The target is a glycosyl transferase family 28 C-terminal domain-containing protein from Cellvibrionales. Its site is mostly helical, mixing hydrophobic and charged side chains, and the design is a three-helix minibinder of 63 residues.

Target sequence: MIFVSVGTQLPFERLIRSMDFWSEENPDKEVFAQVGKTDYTPCFMAFSEKLSPAEYTEKVNNADLIVSHVGMGTIITGLEHFKKMILMPRLAEMGEHRNDHQLGTAEKFSHIDSIVIVNSEYELKEAIDEHLSETRNNSVSTNVRTSPELINKLRDFIKTG

Starting binder: SIRSRIQKILDFLRRVVKHNPSDDAKDVYKLIDRVAKKKTDDPEEMFEMLSQVVLVVLILFSN

In silico complex, binder last:
Amino acid sequence: MIFVSVGTQLPFERLIRSMDFWSEENPDKEVFAQVGKTDYTPCFMAFSEKLSPAEYTEKVNNADLIVSHVGMGTIITGLEHFKKMILMPRLAEMGEHRNDHQLGTAEKFSHIDSIVIVNSEYELKEAIDEHLSETRNNSVSTNVRTSPELINKLRDFIKTG
Amino acid sequence: SIRSRIQKILDFLRRVVKHNPSDDAKDVYKLIDRVAKKKTDDPEEMFEMLSQVVLVVLILFSN
Repeated sequence: MIFVSVGTQLPFERLIRSMDFWSEENPDKEVFAQVGKTDYTPCFMAFSEKLSPAEYTEKVNNADLIVSHVGMGTIITGLEHFKKMILMPRLAEMGEHRNDHQLGTAEKFSHIDSIVIVNSEYELKEAIDEHLSETRNNSVSTNVRTSPELINKLRDFIKTG
Repeated sequence: SIRSRIQKILDFLRRVVKHNPSDDAKDVYKLIDRVAKKKTDDPEEMFEMLSQVVLVVLILFSN
């Protein structure tokens, strides 16, 4: 299941439309979207305006892929649950955010293996299709772990003092 | 103890966040608090959770 979220305060129609169009082209793939307040009604994916904290956690746990905006809460939640994330930064020039803070966040997190930054509908579609191809071909767990090197360094530091 | 050392690391990370004001600080404090309160007997789970906190703080504030 692909879980799409846009956060709680601002619409992100560009992302929601992009995922709805992708769902039209991929009817055998389960997509659920938390769409927030928006004038756009998805036609090809399941959706809800809001999710309770328990519902949100359930969607994250059941997700094979998270698609969202570049919000710090989203990034932290995805990392905590070991989920692959494809993130589209909100743009001030399109009225999606007050400023371009999400572009800065995206740059900082673009090198994390479990995070892919996309800036357009085209890039979003390519990133999702690549993820699905890799999952089919590679027999790798859908859960992405923190770097084993970092975990090992921390374990050694804590155990040896 | 291992738990005591983990708490020292988390306290250090809280100081890093405090000295580097950011719009993201609230979310990072929430993450640190969740890890500090996690009641688990599995040391590997604790190390994974701690590594996630360290990674987030380093990425946000290591410039």

All structures and binding outcomes here are computed predictions, not assay measurements. Each candidate modifies the template, the best design so far. Residues belong to the binder unless marked as the target's.

## Candidate 1

Q: What does I9F/R34Y do to the starting design?

A: Predicted binding is much weaker, with no reliable binding mode. In the template, I9 on helix 1 meets target F157 and I158, and R34 on helix 2 forms a salt bridge with target E80. Crowding or the lost charge could be responsible.

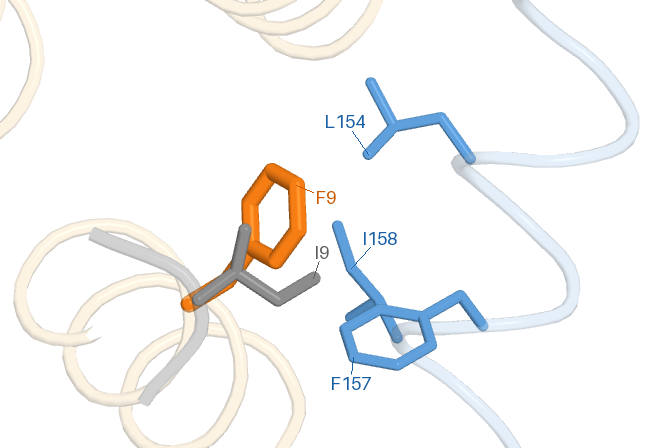
I9F near target L154, F157 and I158, with the old side chain gray, the new orange and target residues blue. Here and below, any dashes link polar atoms that lie close in one sampled model; the description keeps to bonds found in a majority of the models.

## Candidate 2

Q: How does E44F/V56N, on helix 3, fare?

A: It is inferior by the score, and its placement is uncertain. Phenylalanine cannot keep E44's salt bridge to target R155, while asparagine adds polarity where V56 grazes hydrophobic target M72, L79 and F109. Either may contribute.

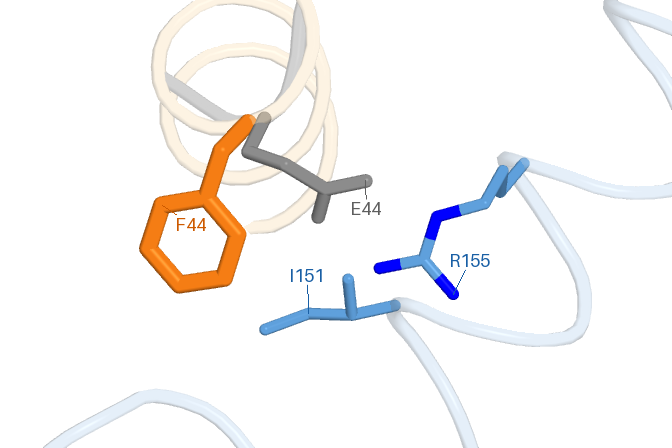
E44F, overlaid on the template's pose, near target I151 and R155.

## Candidate 3

Q: What follows from R5W/L31Q?

A: The pair is predicted to diminish binding greatly, leaving no dependable complex. R5 hydrogen-bonds to the backbone of target I158, and L31 rests against target I76 and E80. The substitutions probably sacrifice both polar and hydrophobic contact.

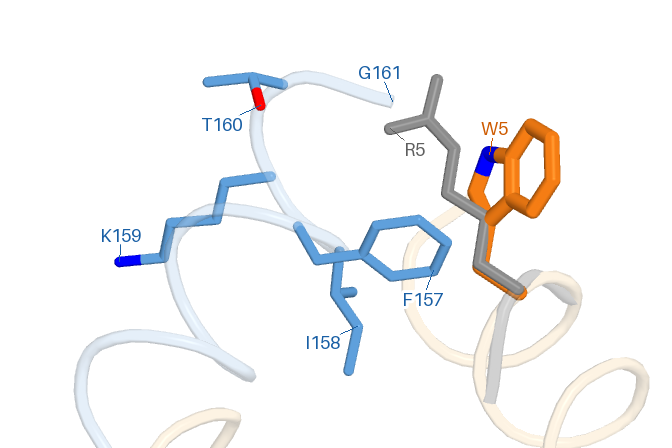
R5W, overlaid on the template's pose, near target F157 through G161.

## Candidate 4

Q: What about E48Q/I59D?

A: By the model, it is far less likely to bind, and no clear pose emerges. E48 touches target F82, while I59 nestles against target K108, F109 and I112. Burying aspartate in that largely nonpolar patch is a plausible cost.

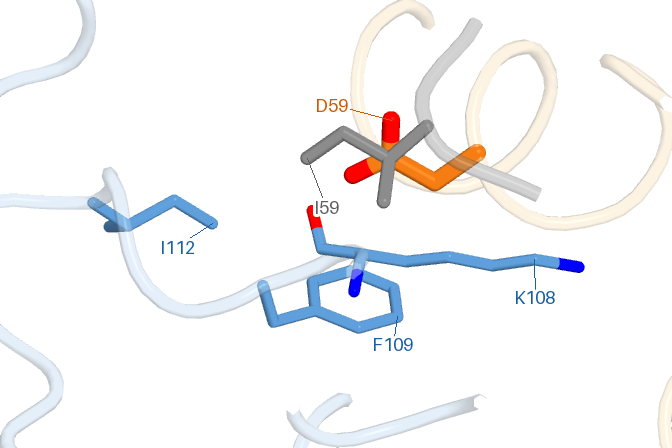
I59D beside target K108, F109 and I112.

## Candidate 5

Q: How does H19K/S51A compare?

A: Predicted binding is stronger, and this becomes the template. Position 19 has no lasting target contact either way. S51 touches target T146 and L150, and alanine keeps the latter. Shedding a hydroxyl may suit that leucine, though neither substitution is tested alone.

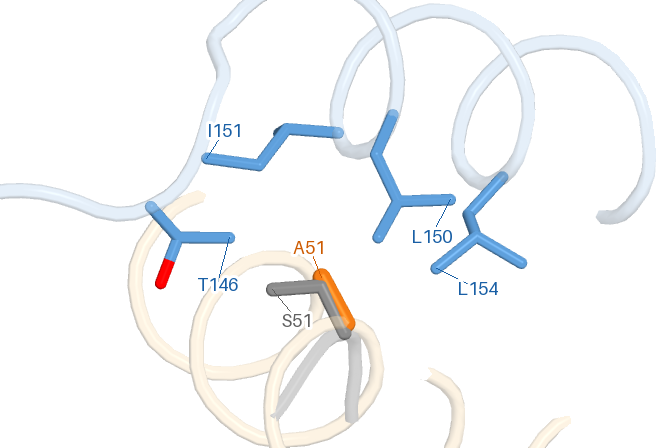
S51A among target T146, L150, I151 and L154.

## Candidate 6

Q: What is the effect of I2E/Q52L?

A: It is predicted to boost binding, and both substitutions carry forward. E2 retains contact with target I158 and reaches the oppositely charged target K159. Position 52 trades a hydrogen bond to target L79's backbone for packing against target L79 and E80. Either gain could outweigh lost contacts, including E48's with target F82.

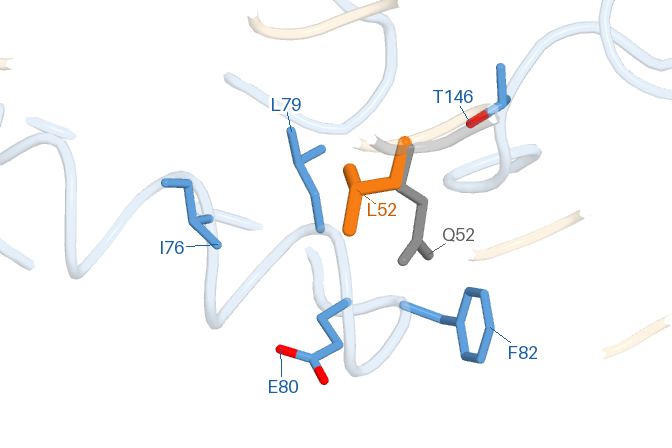
Q52L near target I76, L79, E80 and F82.

## Candidate 7

Q: What happens with A51I/L52W?

A: The candidate is far inferior by the score and cannot be placed reliably. A51 lies against target T146 and L150, and L52 against target L79 and E80. Enlarging both neighbours probably overfills the space.

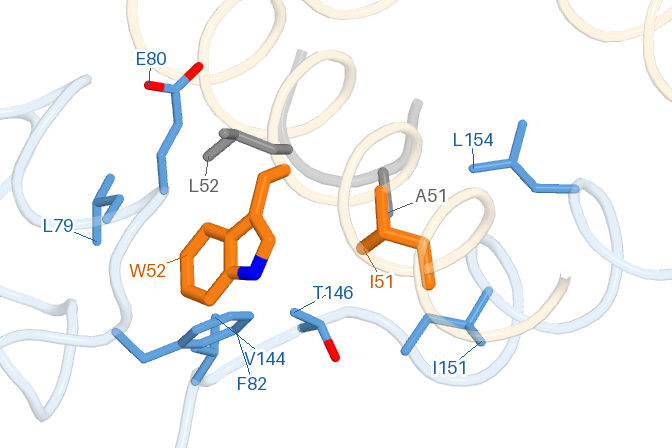
A51I/L52W near target L79, E80, F82 and T146.

## Candidate 8

Q: Does E2I/A51S, restoring two starting residues, change anything?

A: Predicted binding is about the same, so the template stays. I2 loses contact with target K159, while S51 leaves target L150 but hydrogen-bonds to target T146. These changes may offset each other or simply matter little.

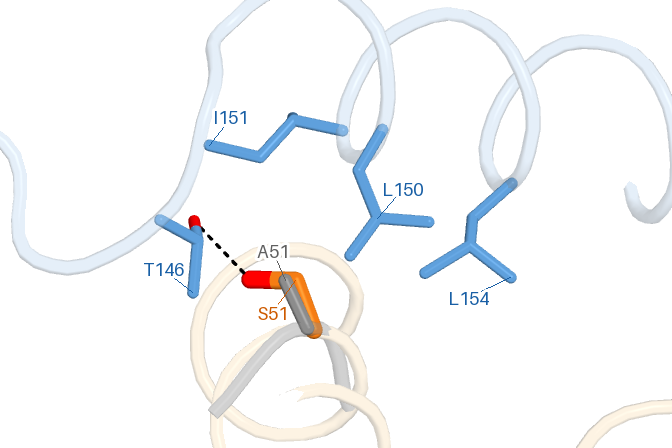
A51S beside target T146 and L150.

## Candidate 9

Q: How does D23P/L55S perform?

A: It is superior by the score and becomes the template. Loop position 23 still touches target H101. L55's packing against target T146 gives way to serine's faint contact with target L150, and R5 gains a hydrogen bond to target F157's backbone. Proline may steady the loop, but the local contacts offer little explanation.

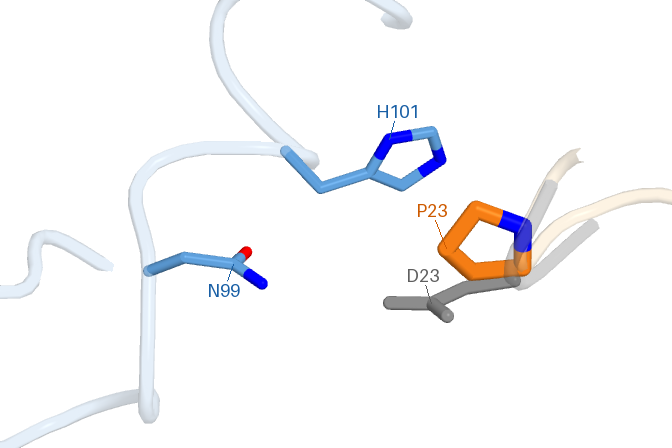
D23P near target N99 and H101.

## Candidate 10

Q: What comes of I9T/L31F?

A: By the model, it is about as likely to bind, and is not kept. T9 largely withdraws from target F157 and I158, while F31 keeps target I76 and adds target E80. The extra packing may balance the loss.

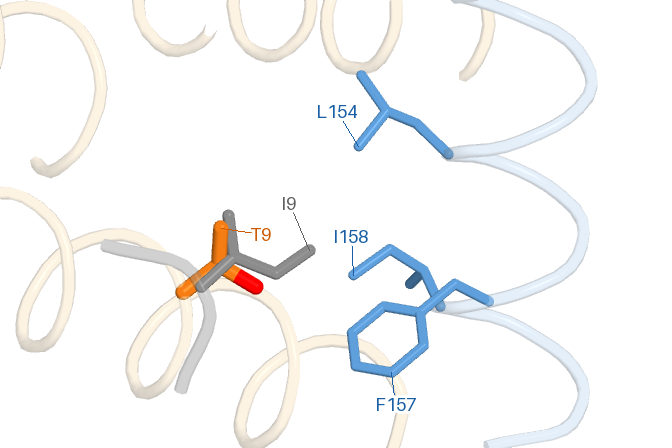
I9T near target L154, F157 and I158.

## Candidate 11

Q: And M49K/V56I?

A: It is roughly level by the score, leaving the template in place. K49 loosens methionine's contact with target E80, while the larger I56 now rests against target L79. The exchange appears even, and lysine makes no salt bridge.

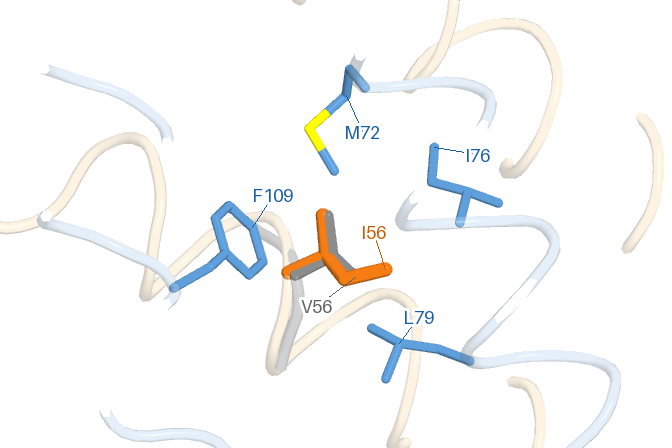
V56I among target M72, I76, L79 and F109.

## Candidate 12

Q: What does R5E/L52R do?

A: Predicted binding is much weaker. R52 keeps contact with target L79 and E80, even hydrogen-bonding to the former's backbone. E5, however, loses arginine's hydrogen bonds to the backbone of target F157 and I158. Glutamate cannot donate such bonds, making it the likelier cause.

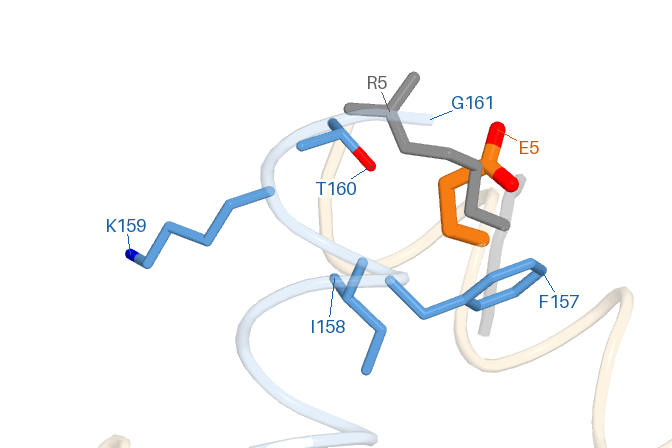
R5E beside target F157 through G161.

## Candidate 13

Q: Where does D27A/F47L land?

A: Predicted binding is essentially unchanged, and the template stands. A27 keeps target M72 but loses target G73. Position 47 stays on target R155 while shifting from target I158 and K159 to target I151 and L154, suggesting that another hydrophobic residue can serve. E48 gains a salt bridge to target R145 as E2 loses one to target K159.

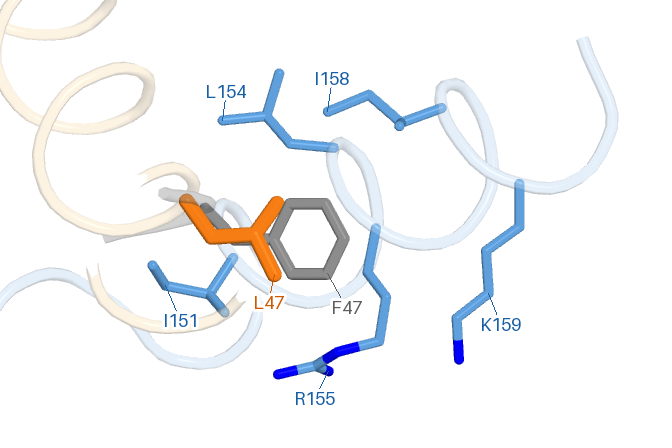
F47L near target I151, L154, R155 and I158.

## Candidate 14

Q: What results from R34M/S55L?

A: The pair is predicted to diminish binding. Methionine gives up the salt bridge to target E80, a likely cost. Where S55 skims target L150, leucine only brushes target R145 and T146, apparently offering little in return.

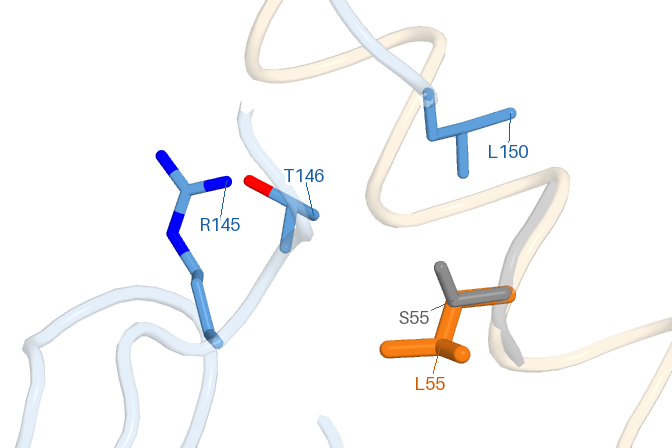
S55L near target R145, T146 and L150.

## Candidate 15

Q: How about R34Y/F47K?

A: It is far inferior by the score. Y34 loses the salt bridge to target E80 and finds no stable partner. K47 replaces packing against target R155, I158 and K159 with a positive charge near that arginine, so repulsion probably compounds the loss.

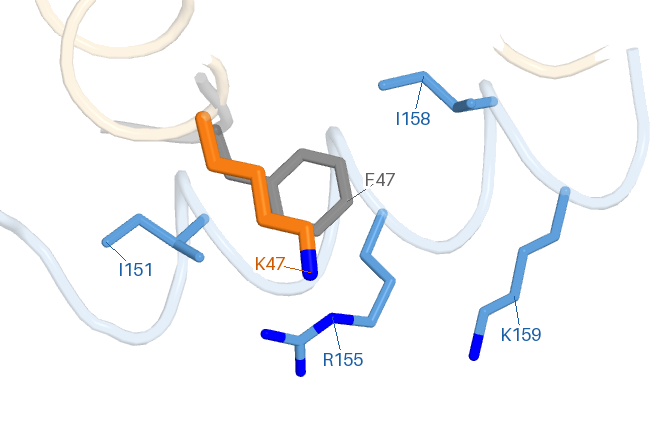
F47K beside target R155, I158 and K159.

## Candidate 16

Q: What is predicted for I9T/V54S?

A: Predicted binding stays about level, and neither substitution is kept. T9 loosens contact with target F157 and I158, as S54 does with target L150. With no contacts gained, tight packing at these positions appears dispensable.

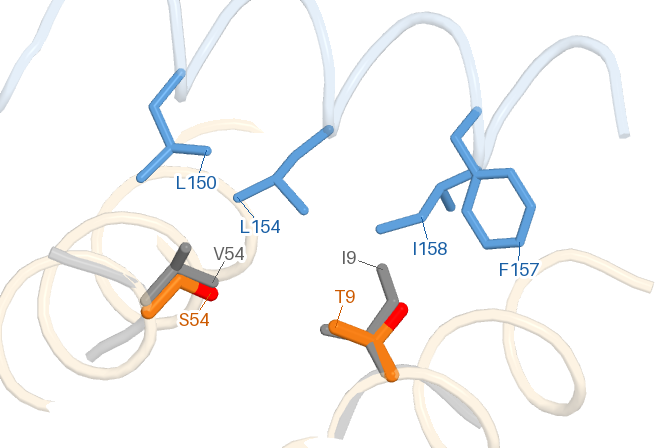
I9T/V54S near target L150, L154, F157 and I158.

## Candidate 17

Q: How does V28Y/I59W fare?

A: The model makes it much less likely to bind, with no trustworthy pose. V28 only grazes target M72 and I76, whereas I59 already fits against target K108, F109 and I112. Either aromatic replacement may be too bulky.

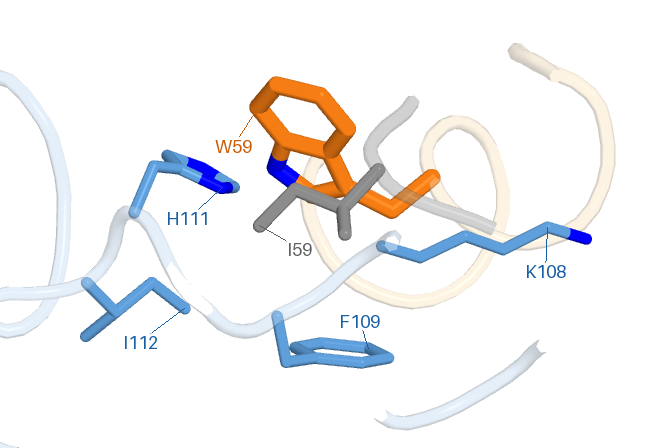
I59W near target K108, F109, H111 and I112.

## Candidate 18

Q: What follows from D24I/L60Y?

A: Predicted binding is far weaker. I24 still touches target M72 but loses aspartate's hydrogen bonds to target H101 and T105. Y60 keeps the backbone hydrogen bond to target K108 but leaves target M72 and F109. Both losses plausibly matter.

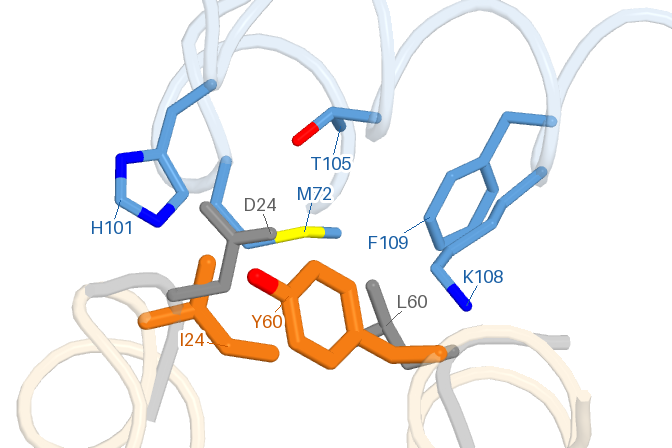
D24I/L60Y near target M72, H101, T105, K108 and F109.

## Candidate 19

Q: What happens with R5Q/L60Y?

A: It is inferior by the score. Q5 preserves packing but exchanges hydrogen bonds to the backbone of target F157 and I158 for one to that of target G161. Y60 again loses target F109, and D24's bond to target T105 disappears. Either substitution could be responsible.

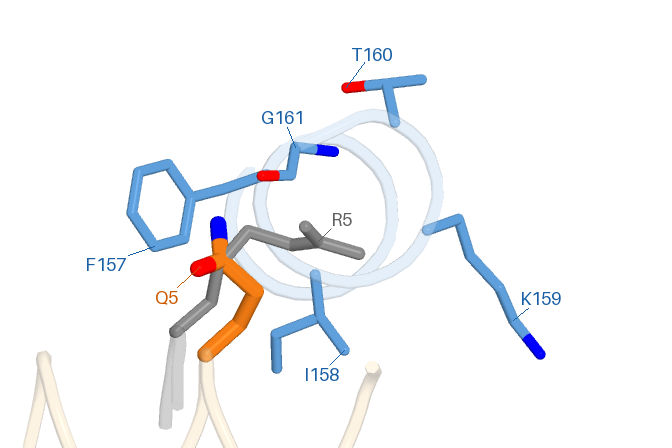
R5Q beside target F157 through G161.

## What the target wants

The best design overall is candidate 9, carrying I2E/H19K/D23P/S51A/Q52L/L55S. Its predicted binding is much stronger than the starting design's, with a confidently modelled interface.

Final binder: SERSRIQKILDFLRRVVKKNPSPDAKDVYKLIDRVAKKKTDDPEEMFEMLALVVSVVLILFSN

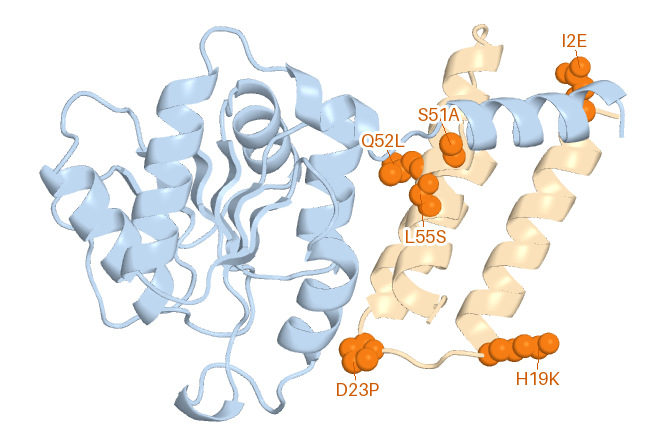
The final complex, with the target pale blue, the binder pale orange and side chains that differ from the start as orange spheres.

Because substitutions come in pairs, preferences at single positions are inferences. The predictions favor polar anchors: R5 donating hydrogen bonds to the backbone of target F157 and I158, D24 bonding to target H101 and T105, R34 pairing with target E80, and perhaps E44 with target R155.

They also favor fitted hydrophobic side chains: phenylalanine or leucine at 47, L52 against target L79, and I59 and L60 around target F109. Small residues suit 51 and 55, proline suits 23, and positions 9 and 54 tolerate small polar groups. The predictions argue against stripping the polar anchors, placing positive charge at 47 or negative charge at 59, and adding bulk at 9, 51, 52, 59 or 60.